Side-chain swaps in a nanobody against a carp pyrin domain protein

The target was a pyrin domain-containing protein from the common carp, Cyprinus carpio. Its site was mostly helical and combined charged side chains with a hydrophobic patch.

Target sequence: MAYVSEQHLAALDDLDTDKLKRFKWRLKNHYCLSSAALEKADAPDTVDLMMKRFGPEEAVKISVEILRKMNQNHVAEQLEDKHKQTGNRLMLKLSL

Starting nanobody: EVQLVESGGGLVQAGGSLRLSCVASGITEPSDYLAWYRQPPGNERDWVATILLGIPSYADSVKGRFTVSRDNAKNTLYLQMNSLEPEDTATYYCWDREARIWGQGTLVTVSS

Predicted starting complex, target first:
């Protein structure tokens, strides 16, 4: 959990204030995360709200989708690749 | 084709326990990613717990009180809920990420 949320936060920390505002707008309007706390949320608050609502795995997938829609493709690819690496290592460990 | 049916909800006093079940039908292989979500009255659906490749994870609000588990032979996902609080009042849904389906929900009411 903490490892996934740190990777997620690193991705949102790459966004400046304007881009974070646009990210949160899509959360509200396309993913129905309508919280008064979201309007004042910085990057870590936004990750916490997403993890509470969607869980850590879905929160990352949603962030990747939003970042791509915002043309933040490099950030989206970095987050997706790091998330896949964590998932692949877990699957390899369990499947032997 | 795949269906999820939750059961085990009901009215319980604060401090009490309930065990929820989610039975899957129409599946050919067990899903590796199953989760519980809950929707409090008048609120959005929030994540509760996931079991991914046999490894459980929990929302902070339920850690130490709730336990997710599964029985692949019965195609059943369980949520053991202990030390229930009124804030746990919600409709609980199971979710199969691989099949992309939700159950119909089972209502849990925790009275003070």
């Amino acid at each position: 959990m903490a490892y996934v949320s740190e990777q997620h936060l690193a991705a949102l920390d790459d966004l400046d204030t304007d881009k974070l505002k646009r990210f949160k707008w899509r959360l509200k309007n396309h993913y129905c995360l309508s919280s008064a706390a979201l309007e004042k949320a910085d990057a870590p608050d936004t990750v916490d709200l997403m993890m509470k609502r969607f869980g850590p795995e879905e929160a990352v997938k949603i962030s990747v989708e939003i970042l791509r829609k915002m043309n933040q493709n490099h950030v989206a690819e970095q987050l997706e690749d790091k998330h896949k690496q964590t998932g692949n290592r877990l699957m390899l460990k369990l499947s032997l | 084709e795949v269906q999820l049916v939750e059961s085990g909800g009901g009215l319980v006093q604060a401090g009490g326990s309930l065990r929820l079940s989610c039975v899957a039908s129409g599946i050919t292989e067990p899903s590796d990613y199953l989760a519980w979500y809950r929707q409090p009255p008048g609120n959005e659906r929030d994540w509760v717990a996931t079991i991914l490749l046999g490894i459980p994870s929990y929302a902070d609000s339920v850690k130490g009180r709730f336990t997710v588990s599964r029985d692949n032979a019965k195609n059943t996902l369980y949520l053991q809920m202990n030390s229930l609080e009124p804030e746990d009042t919600a409709t609980y849904y199971c979710w199969d990420r691989e099949a992309r389906i939700w159950g119909q929900g089972t209502l849990v009411t925790v009275s003070s």

Structures and outcomes were both computed, so gains and losses here reflect predictions rather than measured affinities. Residues were numbered sequentially, not by an antibody scheme. Each mutant was compared with the parent, the best design up to that point.

Initially, the nanobody framework gripped target residues Lys52 to Pro56, partly through backbone hydrogen bonds. CDR2 covered the target's Leu90, Met91 and Leu94, while CDR3 met its Glu58 and Lys61.

The mutant p.Ile55Val/p.Ser57Glu/p.Arg97Tyr, spanning CDR2 and CDR3, was expected to hurt binding. No reliable docked structure emerged. The swaps shortened a side chain touching target Leu90 and Leu94, added an acid near an acidic surface and removed the salt bridge to target Glu58. Any of these could have contributed.

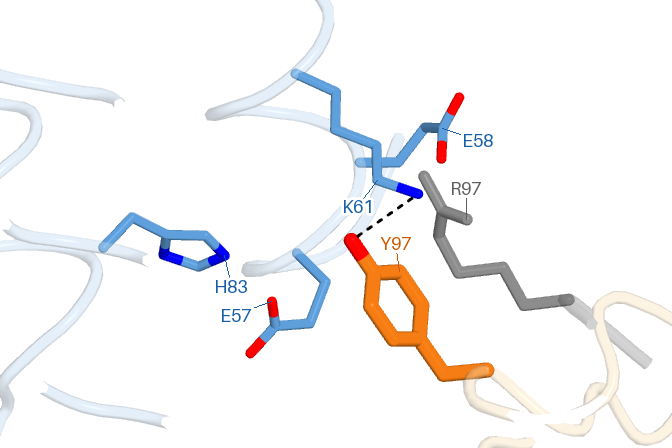
The p.Arg97Tyr swap near target Glu57, Glu58 and Lys61, with the old side chain gray, the new one orange and target residues blue. Dashes in these pictures mark polar contacts in a single prediction; the text goes by what most predictions agree on, which may be fewer bonds.

With p.Glu29Ser/p.Tyr33Val/p.Ser57Gln in CDR1 and CDR2, predicted affinity was essentially unchanged, and the parent stayed. Position 29 remained off the interface. Val33 lost the tyrosine's packing on target Glu57, and Gln57 grazed target Pro56 and Glu57 instead of resting on Met1. A new salt bridge from binder Arg97 to target Glu57 may have compensated.

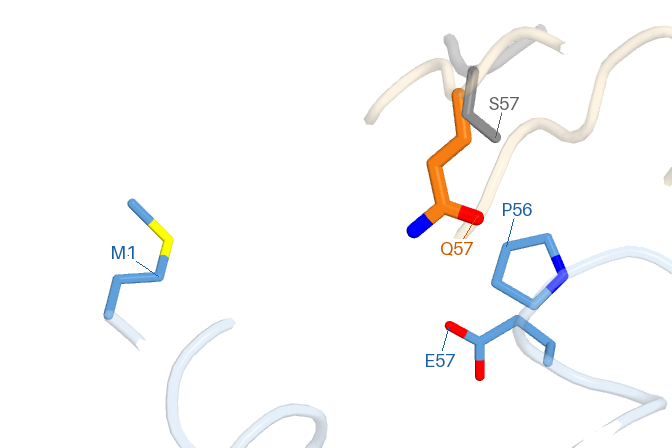
The p.Ser57Gln swap beside target Met1, Pro56 and Glu57.

The CDR2 mutant p.Leu52Ala/p.Leu53Met/p.Ser57Lys gave a predicted loss. Its placement was uncertain. Binder Leu52 had lain against target Glu57, and Leu53 against Leu90, Met91 and Leu94, so disturbed packing was a plausible cause, although the lysine replacing Ser57 near target Met1 could also have mattered.

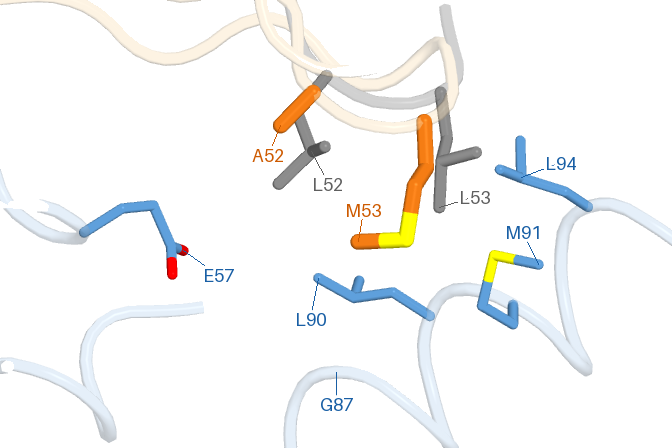
The p.Leu52Ala/p.Leu53Met swaps near target Glu57, Leu90, Met91 and Leu94.

Combining p.Tyr33Val/p.Leu52Lys/p.Ser57Gln across CDR1 and CDR2 was predicted to stabilize the complex, and this mutant became the parent. Binder Lys52 kept the leucine's packing on target Glu57 and added a salt bridge, as its long, positively tipped chain allows. Val33 only brushed that glutamate, while Gln57 lay against target Met1 and Pro56. Because the other two swaps had appeared in a neutral mutant, lysine was the likeliest contributor, though it was not tested alone.

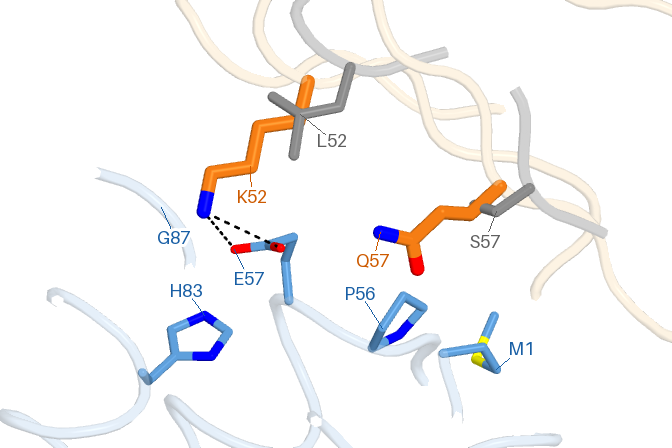
The p.Leu52Lys/p.Ser57Gln swaps beside target Met1, Pro56 and Glu57.

For p.Val33Leu/p.Thr50Arg/p.Arg97Thr, one swap in each CDR, predicted affinity fell sharply. The model could not settle on a binding mode. Binder Val33 and Thr50 had sat at the edge of target Glu57, where larger residues may have caused crowding, and threonine could not reproduce Arg97's salt bridge to target Glu58.

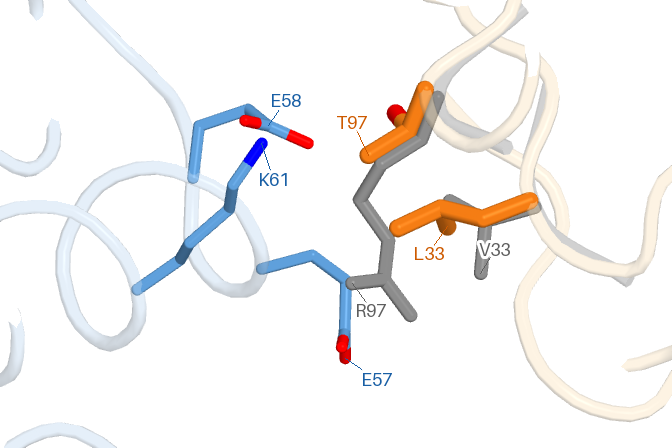
The p.Val33Leu/p.Arg97Thr swaps, overlaid on the parent's pose, near target Glu57, Glu58 and Lys61.

The single CDR3 swap p.Arg97Val produced a predicted gain and was carried forward. Valine kept the packing on target Glu57 but gave up the salt bridge to Glu58. Binder Arg100 took over that bridge and Trp95 packed against Glu58, although a framework hydrogen bond to target Lys52 was lost. The compact side chain probably let its neighbors engage the glutamate.

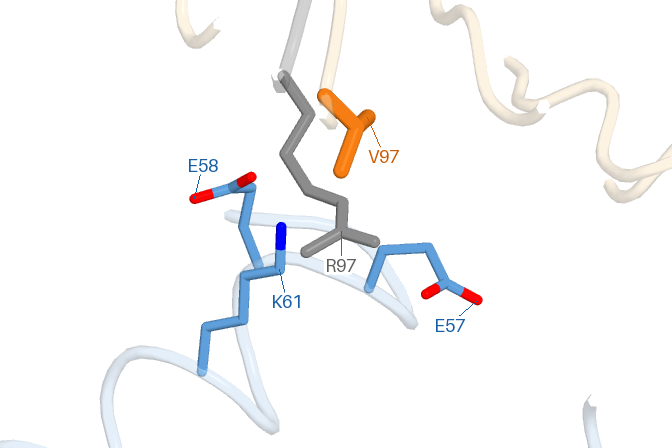
The p.Arg97Val swap near target Glu57, Glu58 and Lys61.

In CDR2, p.Gln57Glu was predicted to destabilize the complex severely. Glutamine had rested on target Pro56, whereas the mutant had no dependable pose. Since the two side chains are nearly identical in shape, the new negative charge was the likely problem, perhaps through repulsion from the target's nearby Glu57.

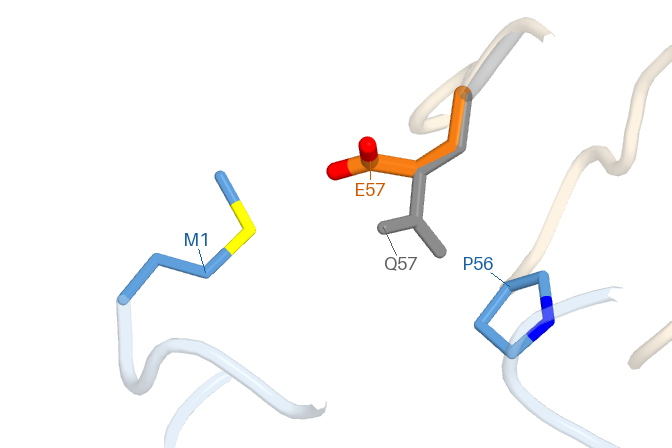
The p.Gln57Glu swap, overlaid on the parent's pose, near target Met1 and Pro56.

The mutant p.Val33Asp/p.Thr50Val/p.Arg100Asn, touching every CDR, brought a large predicted loss. It could not be docked convincingly. Aspartate put a negative charge where valine had packed on target Glu57, and asparagine removed the charge that paired with target Glu58. Both seemed poorly suited to this acidic patch, though their effects could not be separated from that of Val50.

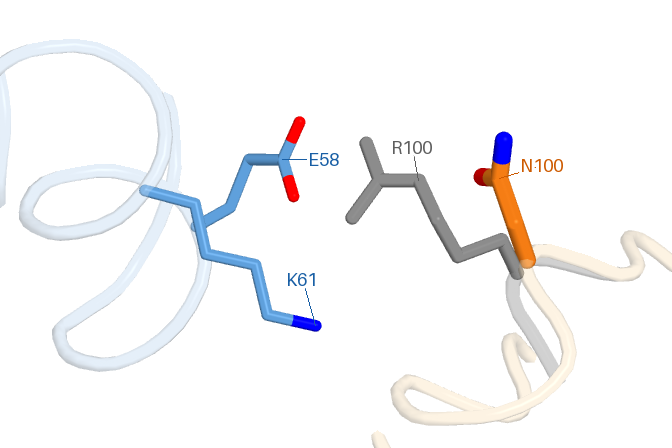
The p.Arg100Asn swap near target Glu58 and Lys61.

Introducing p.Thr50His/p.Ile55Val/p.Val97Tyr into CDR2 and CDR3 was expected to hurt binding. Each new residue found packing on the target: His50 on Pro56, Val55 on Leu90 and Leu94, and Tyr97 on Glu57 and Glu58. However, binder Val33 and Gln57 lost their previous contacts, and Trp95 lost its hydrogen bond to target Glu58. The bulkier rings may have displaced their neighbors.

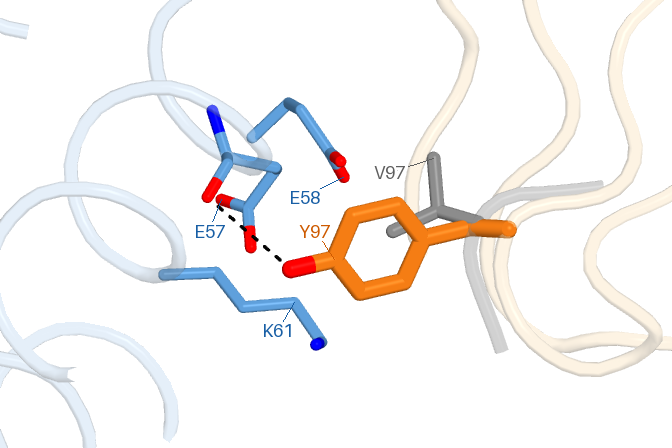
The p.Val97Tyr swap beside target Glu57, Glu58 and Lys61.

Predicted affinity fell steeply with p.Leu53Ile/p.Ile55Phe/p.Arg100Tyr in CDR2 and CDR3. Ile53 shifted from target Leu90 and Met91 to Met91 and Leu94, while Phe55 stayed on Leu90. Tyr100 leaned on target Lys61 but could not form arginine's salt bridge to Glu58, which also lost its hydrogen bond from binder Trp95. Leaving that acid without these partners probably contributed.

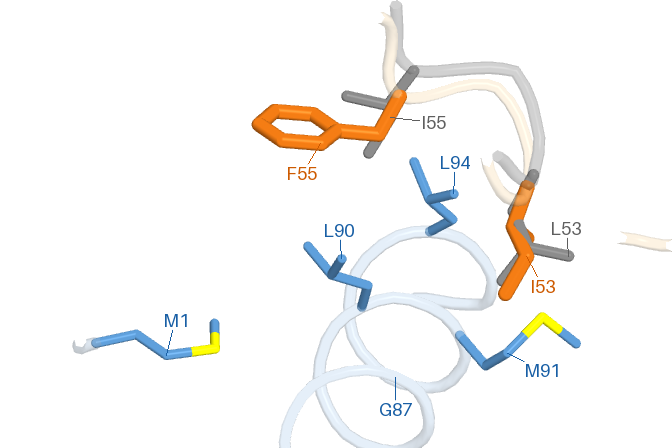
The p.Leu53Ile/p.Ile55Phe swaps against target Leu90, Met91 and Leu94.

The CDR2 swap p.Gln57Met gave a large predicted loss. Glutamine's contact with target Pro56 gave way to an unresolved binding mode. Methionine is similar in length but lacks the amide, so this result and the glutamate swap suggested a preference for a neutral, polar group. The contacts themselves did not show why.

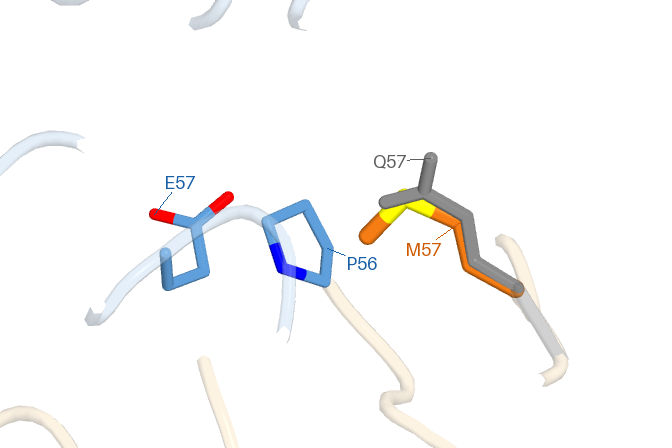
The p.Gln57Met swap, overlaid on the parent's pose, near target Pro56 and Glu57.

The CDR1 and CDR2 mutant p.Val33Tyr/p.Lys52Leu/p.Ile55Val was expected to hurt binding greatly. Leu52 turned toward target Leu90, abandoning the salt bridge to Glu57, and Tyr33 made no lasting contact. Val55 touched target Leu94 instead of Leu90. Extra hydrophobic contact apparently could not replace the hold on the glutamate.

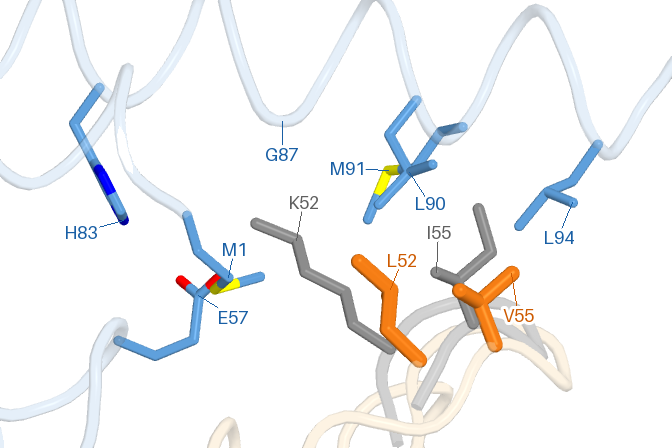
The p.Lys52Leu/p.Ile55Val swaps near target Glu57, Leu90 and Leu94.

Within CDR2, p.Thr50Arg/p.Leu53Arg/p.Gln57Ile was predicted to destabilize the complex strongly. Arg50 formed a salt bridge with target Glu57, but binder Lys52 stopped packing there. Binder Arg53 only skimmed target Asn88 and Met91, giving up leucine's hydrophobic fit, while Ile57 kept contact with target Pro56 without an amide. The new charge pair seemed insufficient to offset these changes.

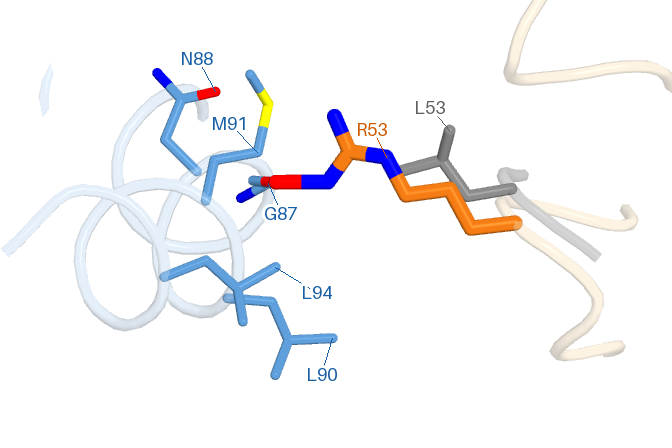
The p.Leu53Arg swap near target Asn88, Leu90 and Met91.

A large predicted loss followed p.Val33Tyr/p.Lys52Ser/p.Val97Asn, which altered each CDR. Tyr33 packed on target Glu57 as valine had, but Ser52 offered only a hydrogen bond in place of lysine's packing and salt bridge. Asn97 left that glutamate and grazed target Glu58 and Lys61. A looser grip on Glu57 was again a plausible explanation.

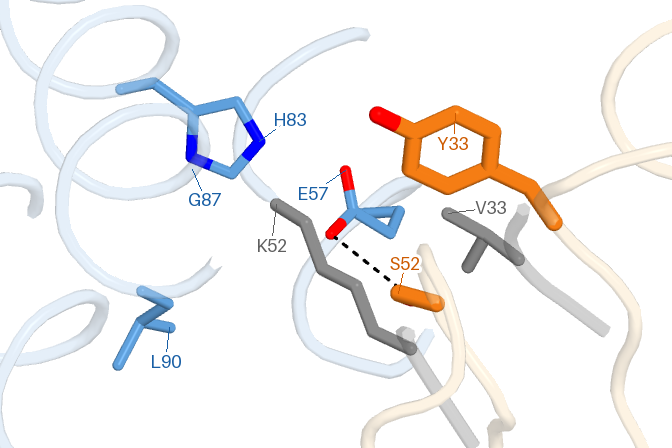
The p.Val33Tyr/p.Lys52Ser swaps near target Glu57, His83 and Leu90.

With p.Arg100Ile alone in CDR3, predicted affinity fell. Isoleucine made no persistent contact, removing both the salt bridge to target Glu58 and the close approach to the like-charged Lys61. The attraction apparently had been worth more than the repulsion cost.

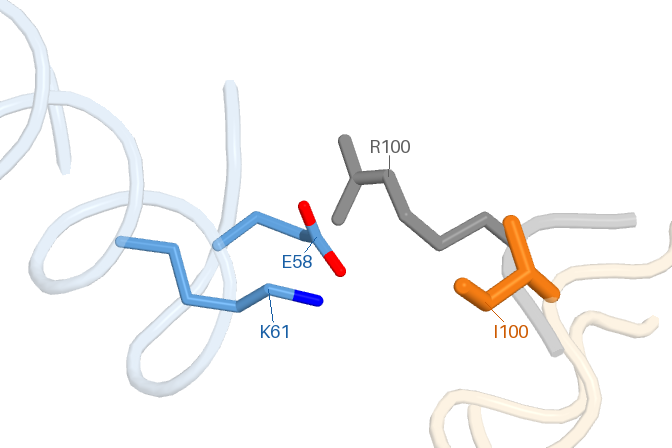
The p.Arg100Ile swap near target Glu58 and Lys61.

The CDR1 and CDR3 mutant p.Asp32Asn/p.Trp95Phe/p.Ala99Arg was expected to help binding and became the parent. Phe95 kept the packing on target Glu58 without tryptophan's hydrogen bond, and binder Arg100 gained a salt bridge to target Glu65. Positions 32 and 99 stayed off the interface. The smaller ring or the more positive overall charge may have been responsible.

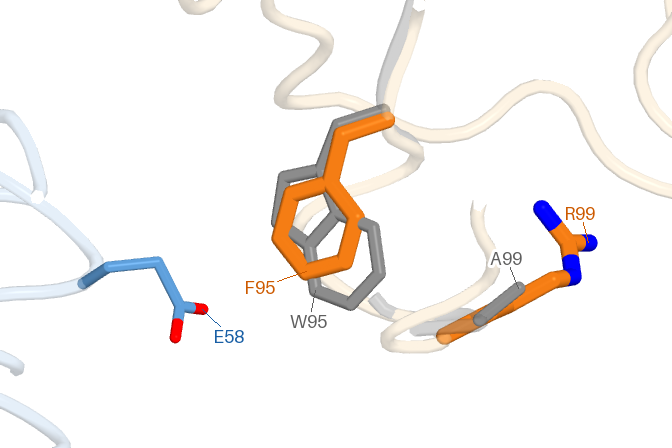
The p.Trp95Phe/p.Ala99Arg swaps, shown with target Glu58.

Reversing a CDR3 charge with p.Arg100Glu gave a predicted loss. Glutamate paired with target Lys61 but surrendered the bridges to Glu58 and Glu65, and added packing by binder Trp47 and Val97 did not compensate. This part of the target appeared to prefer a positive partner despite its lysine.

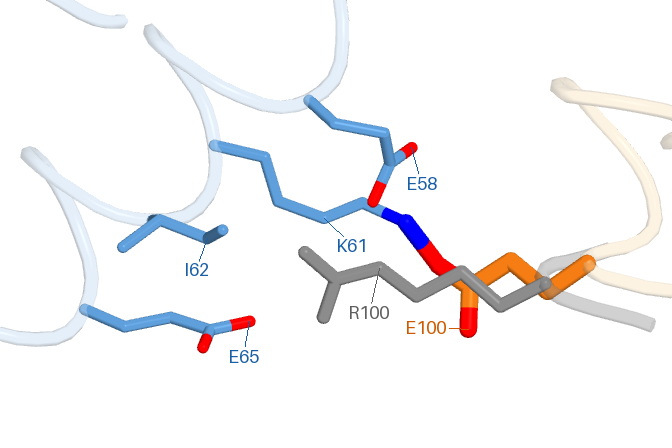
The p.Arg100Glu swap among target Glu58, Lys61 and Glu65.

In CDR1, p.Thr28Ile/p.Glu29Ser/p.Pro30Glu was predicted to stabilize the complex and was kept. None of these positions held steady contact with the target before or after. Binder Val97 regained packing on target Glu57, and Arg100 sat close to target Lys61. The contacts did not clearly explain the gain, which may have reflected altered loop shape.

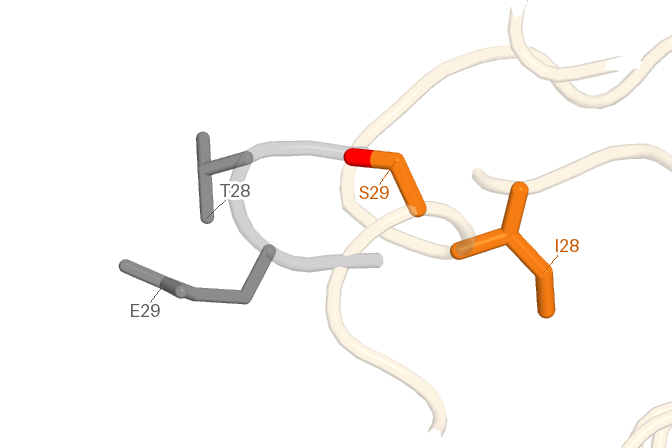
The p.Thr28Ile/p.Glu29Ser swaps, with the parent overlaid on the new pose and no target residue close enough to draw.

This mutant was the best design overall, with a confidently modelled interface and a large predicted gain over the start. It carried p.Thr28Ile/p.Glu29Ser/p.Pro30Glu/p.Asp32Asn/p.Tyr33Val/p.Leu52Lys/p.Ser57Gln/p.Trp95Phe/p.Arg97Val/p.Ala99Arg.

Final nanobody: EVQLVESGGGLVQAGGSLRLSCVASGIISESNVLAWYRQPPGNERDWVATIKLGIPQYADSVKGRFTVSRDNAKNTLYLQMNSLEPEDTATYYCFDVERRIWGQGTLVTVSS

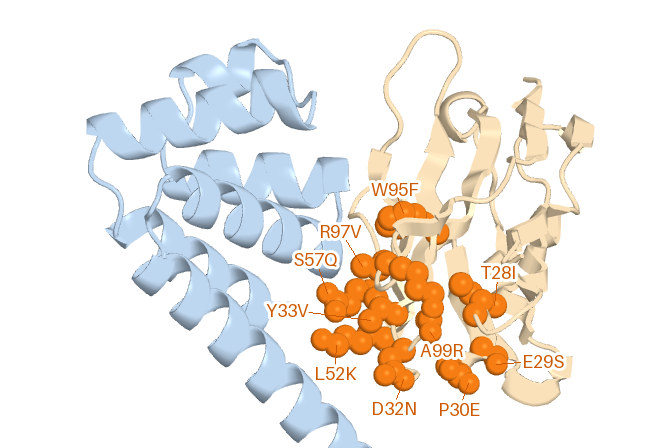
The final complex, with the target pale blue, the binder pale orange and side chains that differ from the start as orange spheres.

The predictions favored long, positive side chains facing the target's acids: binder Lys52 for Glu57, and Arg100 for Glu58 and Glu65. Around them, they favored compact valines at binder positions 33 and 97, an aromatic ring at 95, and neutral, polar Gln57 against target Met1 and Pro56. Aliphatic Leu53 and Ile55 covered the target's Leu90, Met91 and Leu94. Framework residues Tyr37, Glu44, Asp46 and Trp47 held target residues 52 to 56 but were never varied.

Single swaps argued against glutamate or methionine at binder position 57, and against removing or reversing the charge at 100. Less certainly, because they came in combinations, the predictions disfavored losing the binder's Lys52, enlarging its residues 33 or 50, and placing a charge against the hydrophobic patch.